A tyrosine in a surface loop is the landmark of this site on the target, a ParE-like toxin domain-containing protein from Enterobacterales. The site also takes in a strand bearing a lysine and a helix that presents methionine, leucine and arginine. The binder is a nanobody, numbered sequentially along its chain. All structures and binding effects here are computed, and none has been measured.

Target sequence: MKPRIPVDIRRRAKMLIRLWRSGAIYAKRTYRRKYLSIPVNRRWRALSKDNGRHWDVMSHATYDNEI

Starting binder sequence: QVQLQESGGGLVQAGGSLRLSCAASGRISSIVGMGWYRQAPGKEREFVATIFGGDFTYYADSVKGRFTISRDNAKNTVYLQMNSLKPEDTAVYYCAALEKVYIEEYMSGYGRGIYWGQGTQVTVSS

The predicted pose of the binder on its target:
Amino acid sequence: MKPRIPVDIRRRAKMLIRLWRSGAIYAKRTYRRKYLSIPVNRRWRALSKDNGRHWDVMSHATYDNEI
Amino acid sequence: QVQLQESGGGLVQAGGSLRLSCAASGRISSIVGMGWYRQAPGKEREFVATIFGGDFTYYADSVKGRFTISRDNAKNTVYLQMNSLKPEDTAVYYCAALEKVYIEEYMSGYGRGIYWGQGTQVTVSS
Repeated sequence: MKPRIPVDIRRRAKMLIRLWRSGAIYAKRTYRRKYLSIPVNRRWRALSKDNGRHWDVMSHATYDNEI
Repeated sequence: QVQLQESGGGLVQAGGSLRLSCAASGRISSIVGMGWYRQAPGKEREFVATIFGGDFTYYADSVKGRFTISRDNAKNTVYLQMNSLKPEDTAVYYCAALEKVYIEEYMSGYGRGIYWGQGTQVTVSS
């Protein structure tokens, strides 16, 4: 069963990604695979595996498995 | 250096409105956004709202829907329209000018790329 991302989290993530694209904030690089990462809050993160072309929003637990 | 001058604070009854202003001057070419933070007595400074280039705005959950941040680029001035004020909104409100940093540094209010104004008192009586 796919976890449901809260509407407010999706909205925040979209705004943060737009900020990153505009040059207003940095994104972090993950240590091993050099993915781009932006925290949405303490429980949710945005991750891009292709240098910012596509972004997925995921729980912190899922994120830890992906990096 | 970046200089910031806040104005518009004061005393207002619960349910009322205030509009804060912050004029920026000095070396502002590296500034990518402006924002508002607040600090109530005995509490840590907390994030309220930011506005970045392209008019991207972000709000703390506690003020979303009640506060609106905006700017006038010709005057290098940012505004905070505060509606439906509550006694818990009582605080010193600080304007901030933001260099490019990580988003969590904006949210904490402890990033190295944040320049602070002197603050303006907002008091909301019940």

At the start, the binder's CDR2 residues Phe52, Phe56 and Tyr58 cover the target helix, while Val32 of CDR1 rests on target Ala24. CDR3 follows the loop around target Tyr26 and reaches target Lys28. Each step makes substitutions in the best binder so far, the current lead.

Owing to Val101→Leu, the complex is predicted to strengthen greatly. Both residues form the same backbone-to-backbone hydrogen bond with target Tyr26, and neighbouring binder Tyr102 gains contact with target Ala27. Leucine may let CDR3 settle more closely, though the contacts hardly explain so large an effect. This variant becomes the current lead.

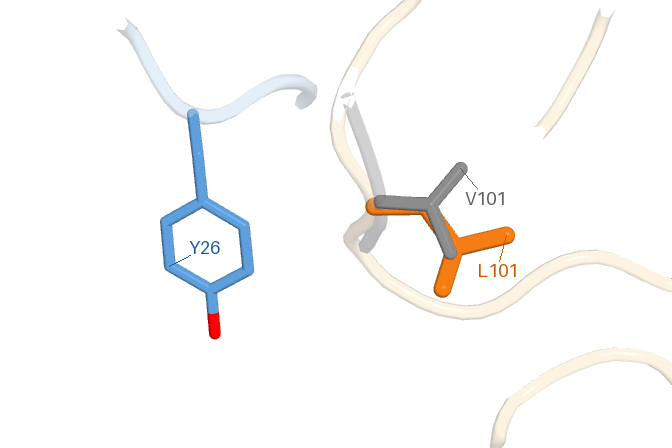
Val101→Leu beside target Tyr26, with the old side chain gray, the new one orange and the target blue. Each close-up shows one of several predicted models, with close polar atoms joined by dashes; the text counts only contacts that most of the models share.

Phe56→Gln + Tyr58→Leu, within CDR2, favors predicted binding. Gln56 keeps the phenylalanine's contacts with target Met15, Arg18 and Leu19, while Leu58 stays on Met15 but no longer reaches target Arg12. The helix apparently does not need aromatic rings at these positions. Neither substitution can be credited alone, and both are carried forward.

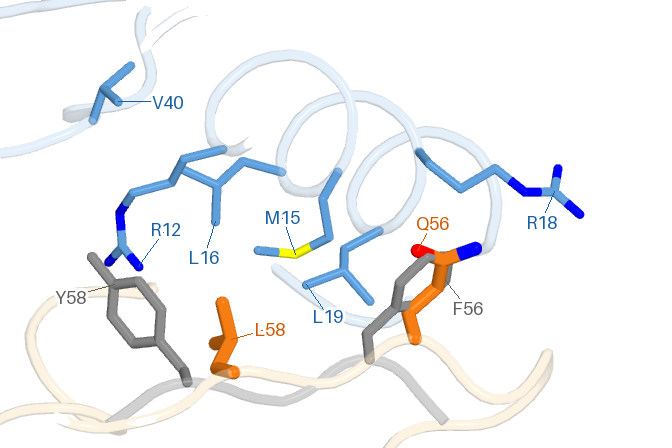
Phe56→Gln + Tyr58→Leu near target Arg12, Met15, Arg18 and Leu19.

With Tyr106→Trp, the binder is expected to grip the target worse. The CDR3 tyrosine lies against target Ile25 and hydrogen-bonds to the backbone of target Ala24. Tryptophan touches both without that bond, and its larger ring may be harder to accommodate. The lead stands.

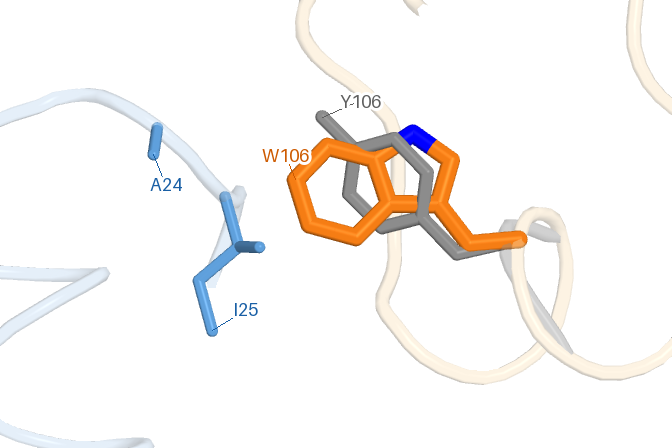
Tyr106→Trp beside target Ala24 and Ile25.

Following Tyr102→Ser, modelled binding is sharply reduced. The CDR3 ring lies against target Tyr26 and Lys28, whereas serine only grazes Tyr26. Binder Val32 also loses contact with target Ala24. A small polar side chain probably leaves too much of this surface uncovered, and the substitution is dropped.

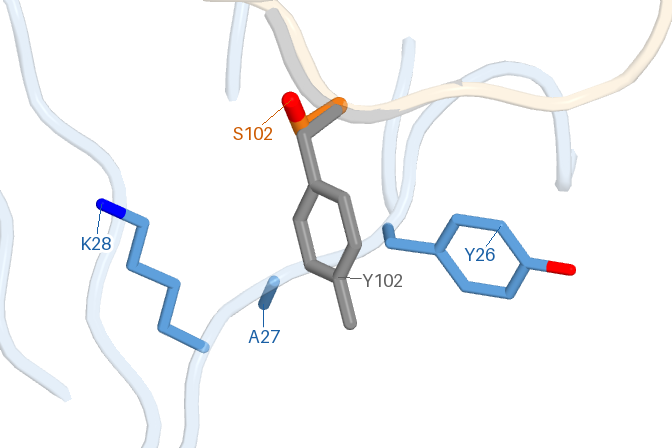
Tyr102→Ser with target Tyr26, Ala27 and Lys28.

When it comes to Tyr102→Ser + Ile103→Val, predicted binding gets much worse. Serine again gives up most of the ring's contacts, and the shorter valine keeps target Pro39 but loses target Leu16. Because serine alone is already so costly, this step says little about valine. Neither is kept.

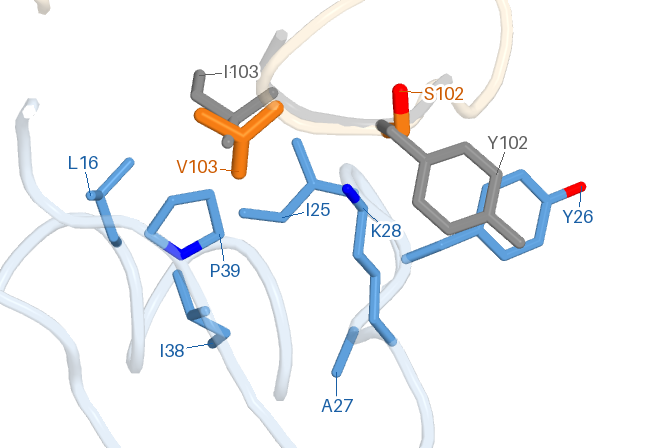
Tyr102→Ser + Ile103→Val among target Leu16, Tyr26, Lys28 and Pro39.

For the Lys100→Arg + Glu104→Asp variant, computed binding deteriorates severely. In the current lead, Lys100 runs along target Gly23, Ile25 and Tyr26, while Glu104 forms a salt bridge with target Lys28 and touches target Pro39. Both charges are conserved, yet the variant cannot be placed reliably on the target, so its contacts are unknown. The pair is discarded.

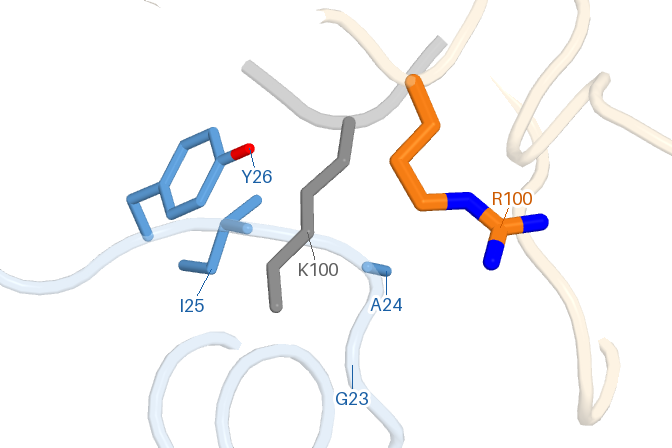
Lys100→Arg overlaid on the earlier design's pose, beside target Gly23 through Tyr26.

Owing to Glu104→Asp alone, the modelled complex weakens greatly. The binding geometry is again uncertain. Aspartate is one methylene shorter and might struggle to reach target Lys28 and Pro39, but no dependable contacts show whether that is the cause. This substitution could account for the previous result by itself, leaving the effect of Arg100 unresolved. Glu104 stays.

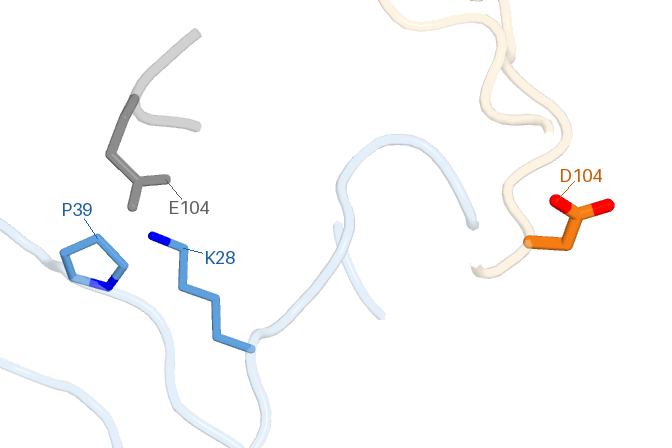
Glu104→Asp overlaid on the earlier design's pose, near target Lys28 and Pro39.

Lys100→Tyr, within CDR3, strongly disfavors predicted binding. Lysine's flexible chain follows the target loop at Gly23, Ile25 and Tyr26, and a rigid ring may be unable to do the same. That remains a guess, since no trustworthy arrangement of the complex emerges. Lys100 is retained.

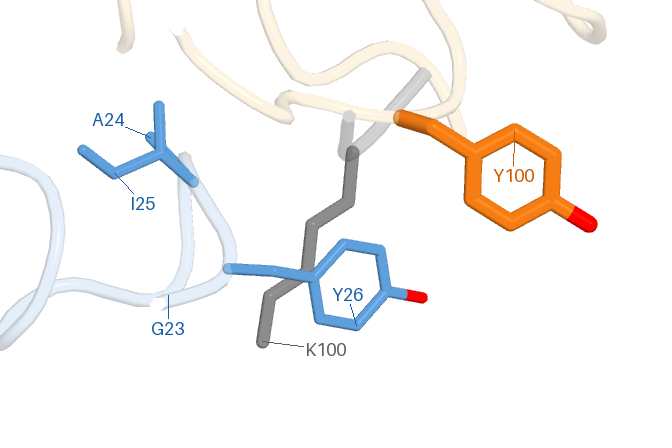
Lys100→Tyr overlaid on the earlier design's pose, beside target Gly23 through Tyr26.

With Thr57→Ala, the binder is predicted to grip the target about the same. Either side chain merely brushes target Met15, which suggests that this CDR2 position contributes little. The current lead keeps threonine.

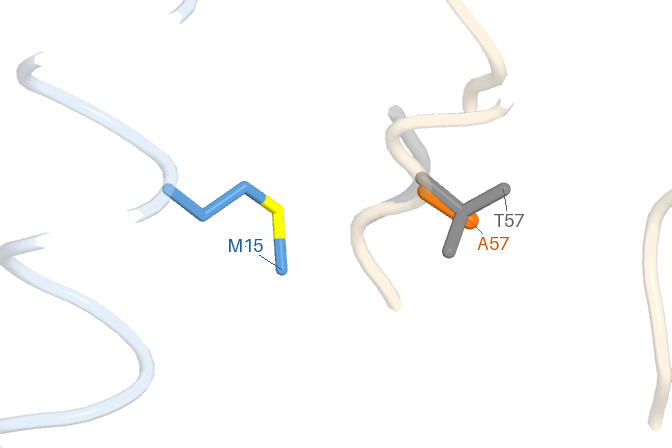
Thr57→Ala next to target Met15.

Following Tyr106→Arg, expected binding is greatly reduced. The ring that meets target Ala24 and Ile25 gives way to a long, positively charged side chain, and the binder finds no convincing placement. Charge may be unwelcome beside these nonpolar residues on a target rich in arginine and lysine. The variant is set aside.

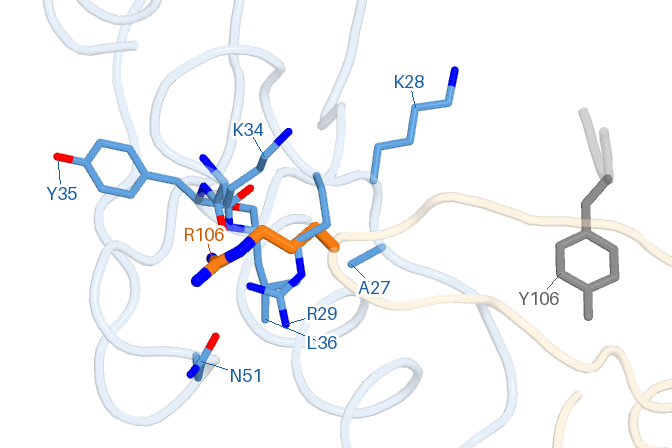
Tyr106→Arg overlaid on the earlier design's pose, with target residues including Lys28, Arg29 and Lys34.

As for Glu104→Trp, modelled binding gets far worse. Tryptophan still touches target Lys28 and Pro39 but cannot form the salt bridge, and binder Tyr102 loses its own contact with Lys28. The bulky indole may be disturbing its neighbour's fit. The lead is unchanged.

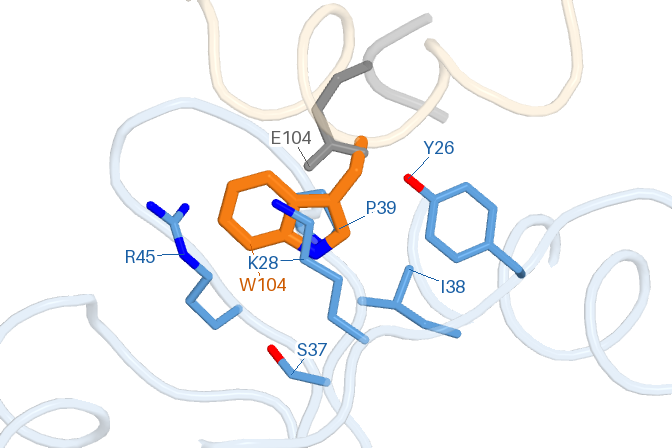
Glu104→Trp among target Tyr26, Lys28, Pro39 and Arg45.

For the Tyr106→Ile variant, predicted binding improves. The hydrogen bond to target Ala24 disappears, and isoleucine only skims target Ile25, so the contacts do not explain the gain. The bond is evidently dispensable, and a compact, uncharged residue may simply fit here more easily than tyrosine, tryptophan or arginine. This variant becomes the current lead.

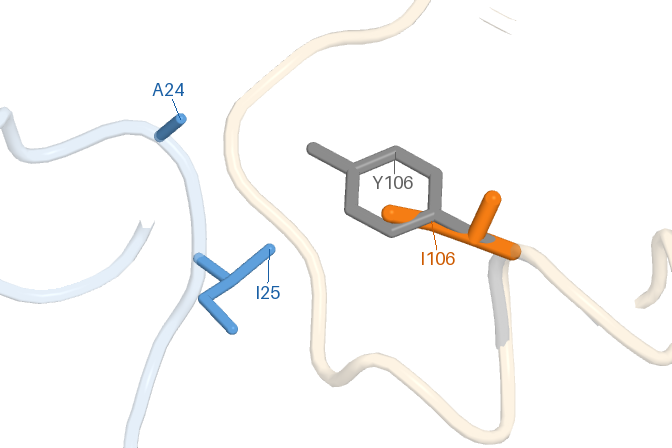
Tyr106→Ile beside target Ala24 and Ile25.

Owing to Tyr102→Asp, the complex is expected to weaken. Aspartate keeps contact with target Tyr26 and forms a salt bridge with target Lys28, but it loses target Ala27, and binder Val32 parts from target Ala24. The charge pair seems to repay only part of what the ring provides, and Tyr102 stays.

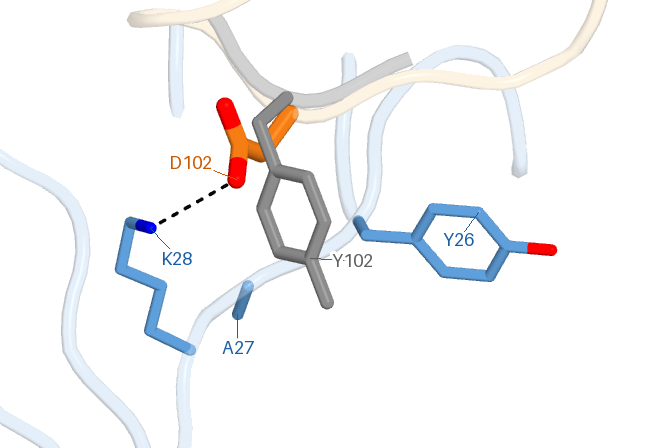
Tyr102→Asp with target Tyr26, Ala27 and Lys28.

Ile103→Tyr, within CDR3, has a roughly neutral influence on computed binding. The side chain holds on to target Leu16 and trades target Pro39 for Val40, while binder Glu104 also loses Pro39. Target Arg12 gains a salt bridge with binder Asp61 but comes close to the like charge of binder Lys64. These gains and losses may cancel, and the lead keeps isoleucine.

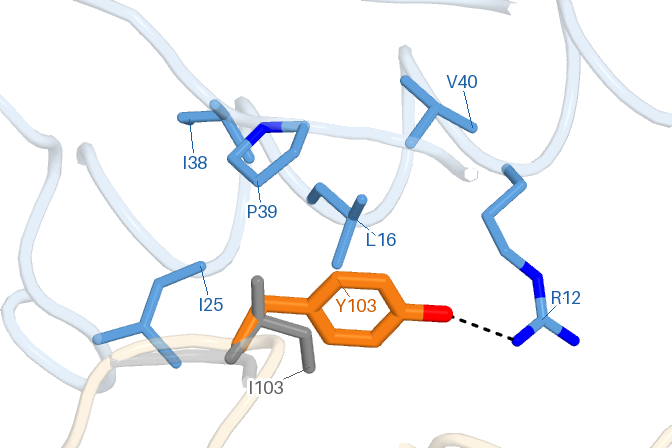
Ile103→Tyr among target Arg12, Leu16, Pro39 and Val40.

With Ile103→Phe, the binder is predicted to grip the target far worse. Phenylalanine retains target Leu16 but loses Pro39 without picking up Val40 as tyrosine does. A new hydrogen bond from binder Gln56 to target Arg18 does not make up the difference. The position may need to span from the helix to the Pro39 region, although the size of the gap between two similar rings is hard to explain. Ile103 remains.

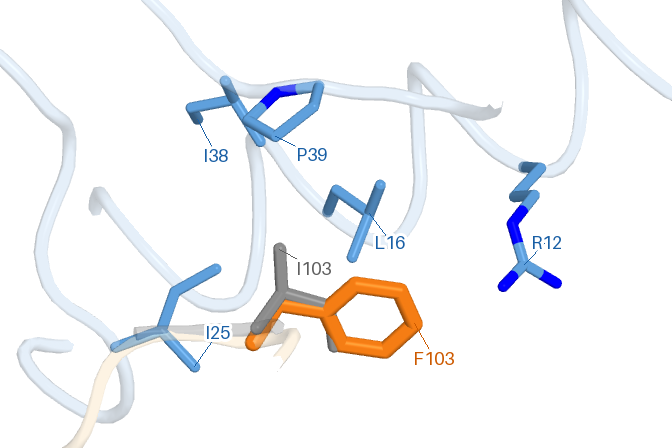
Ile103→Phe among target Leu16, Ile25, Ile38 and Pro39.

Following Glu104→Thr, modelled binding is essentially unaltered. Threonine makes only glancing contact with target Lys28 and Pro39, so the salt bridge appears not to be essential. Its loss alone therefore cannot readily explain the aspartate and tryptophan results, where shape or loop conformation may matter more. The lead keeps glutamate.

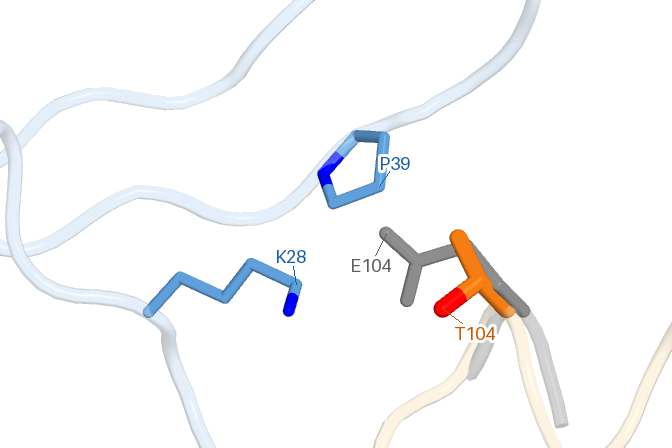
Glu104→Thr near target Lys28 and Pro39.

When it comes to Tyr102→Phe, predicted binding stays about where it was. Phenylalanine covers target Tyr26, Ala27 and Lys28 just as tyrosine does, suggesting that the ring does the work and the hydroxyl adds little. The substitution is not carried forward.

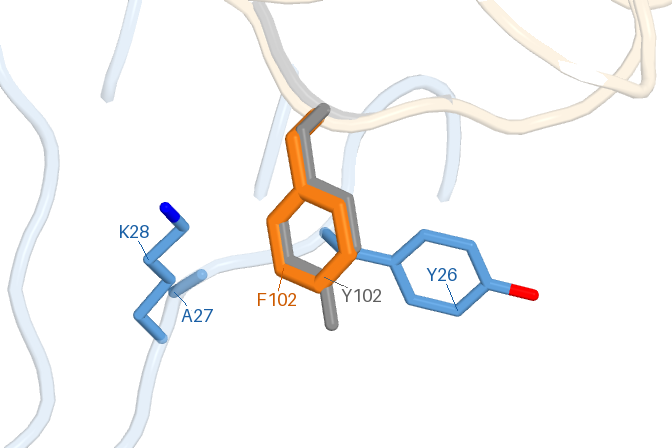
Tyr102→Phe with target Tyr26, Ala27 and Lys28.

The best design overall carries Phe56→Gln + Tyr58→Leu + Val101→Leu + Tyr106→Ile. It is predicted to bind far better than the starting binder, and its interface is modelled with confidence.

Final binder sequence: QVQLQESGGGLVQAGGSLRLSCAASGRISSIVGMGWYRQAPGKEREFVATIFGGDQTLYADSVKGRFTISRDNAKNTVYLQMNSLKPEDTAVYYCAALEKLYIEEIMSGYGRGIYWGQGTQVTVSS

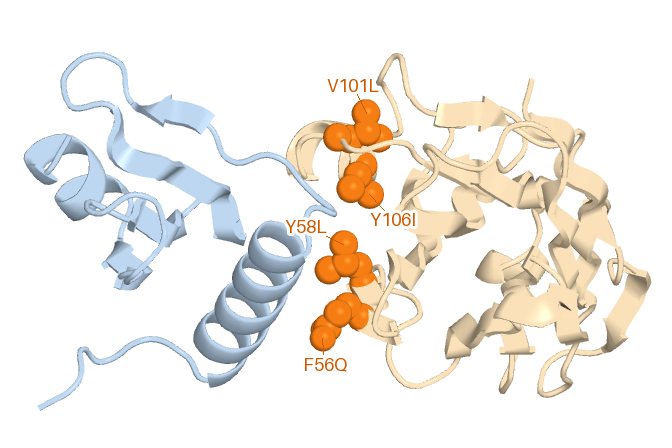
The whole final complex, with the target pale blue, the binder pale orange and the side chains that differ from the start as orange spheres.

The predictions favor a binder whose CDR3 lies closely along the loop around target Tyr26. That means lysine at binder position 100, leucine rather than valine at 101 with its backbone bonded to Tyr26, and an aromatic ring, tyrosine or phenylalanine, at 102. Position 103 suits isoleucine or tyrosine, linking target Leu16 to Pro39 or Val40. Position 104 accepts glutamate or threonine beside target Lys28, and 106 does best with compact, nonpolar isoleucine. On the target helix, binder Gln56 and Leu58 are favored as a pair, while Val32 and Phe52 supply contacts whose importance is untested.

The predictions argue against tyrosine at 100, small polar residues at 102, phenylalanine at 103, aspartate or tryptophan at 104, and tryptophan or arginine at 106. Overall, they reward the fit of CDR3 more consistently than any single side-chain hydrogen bond or salt bridge, and even a conservative substitution there can be costly.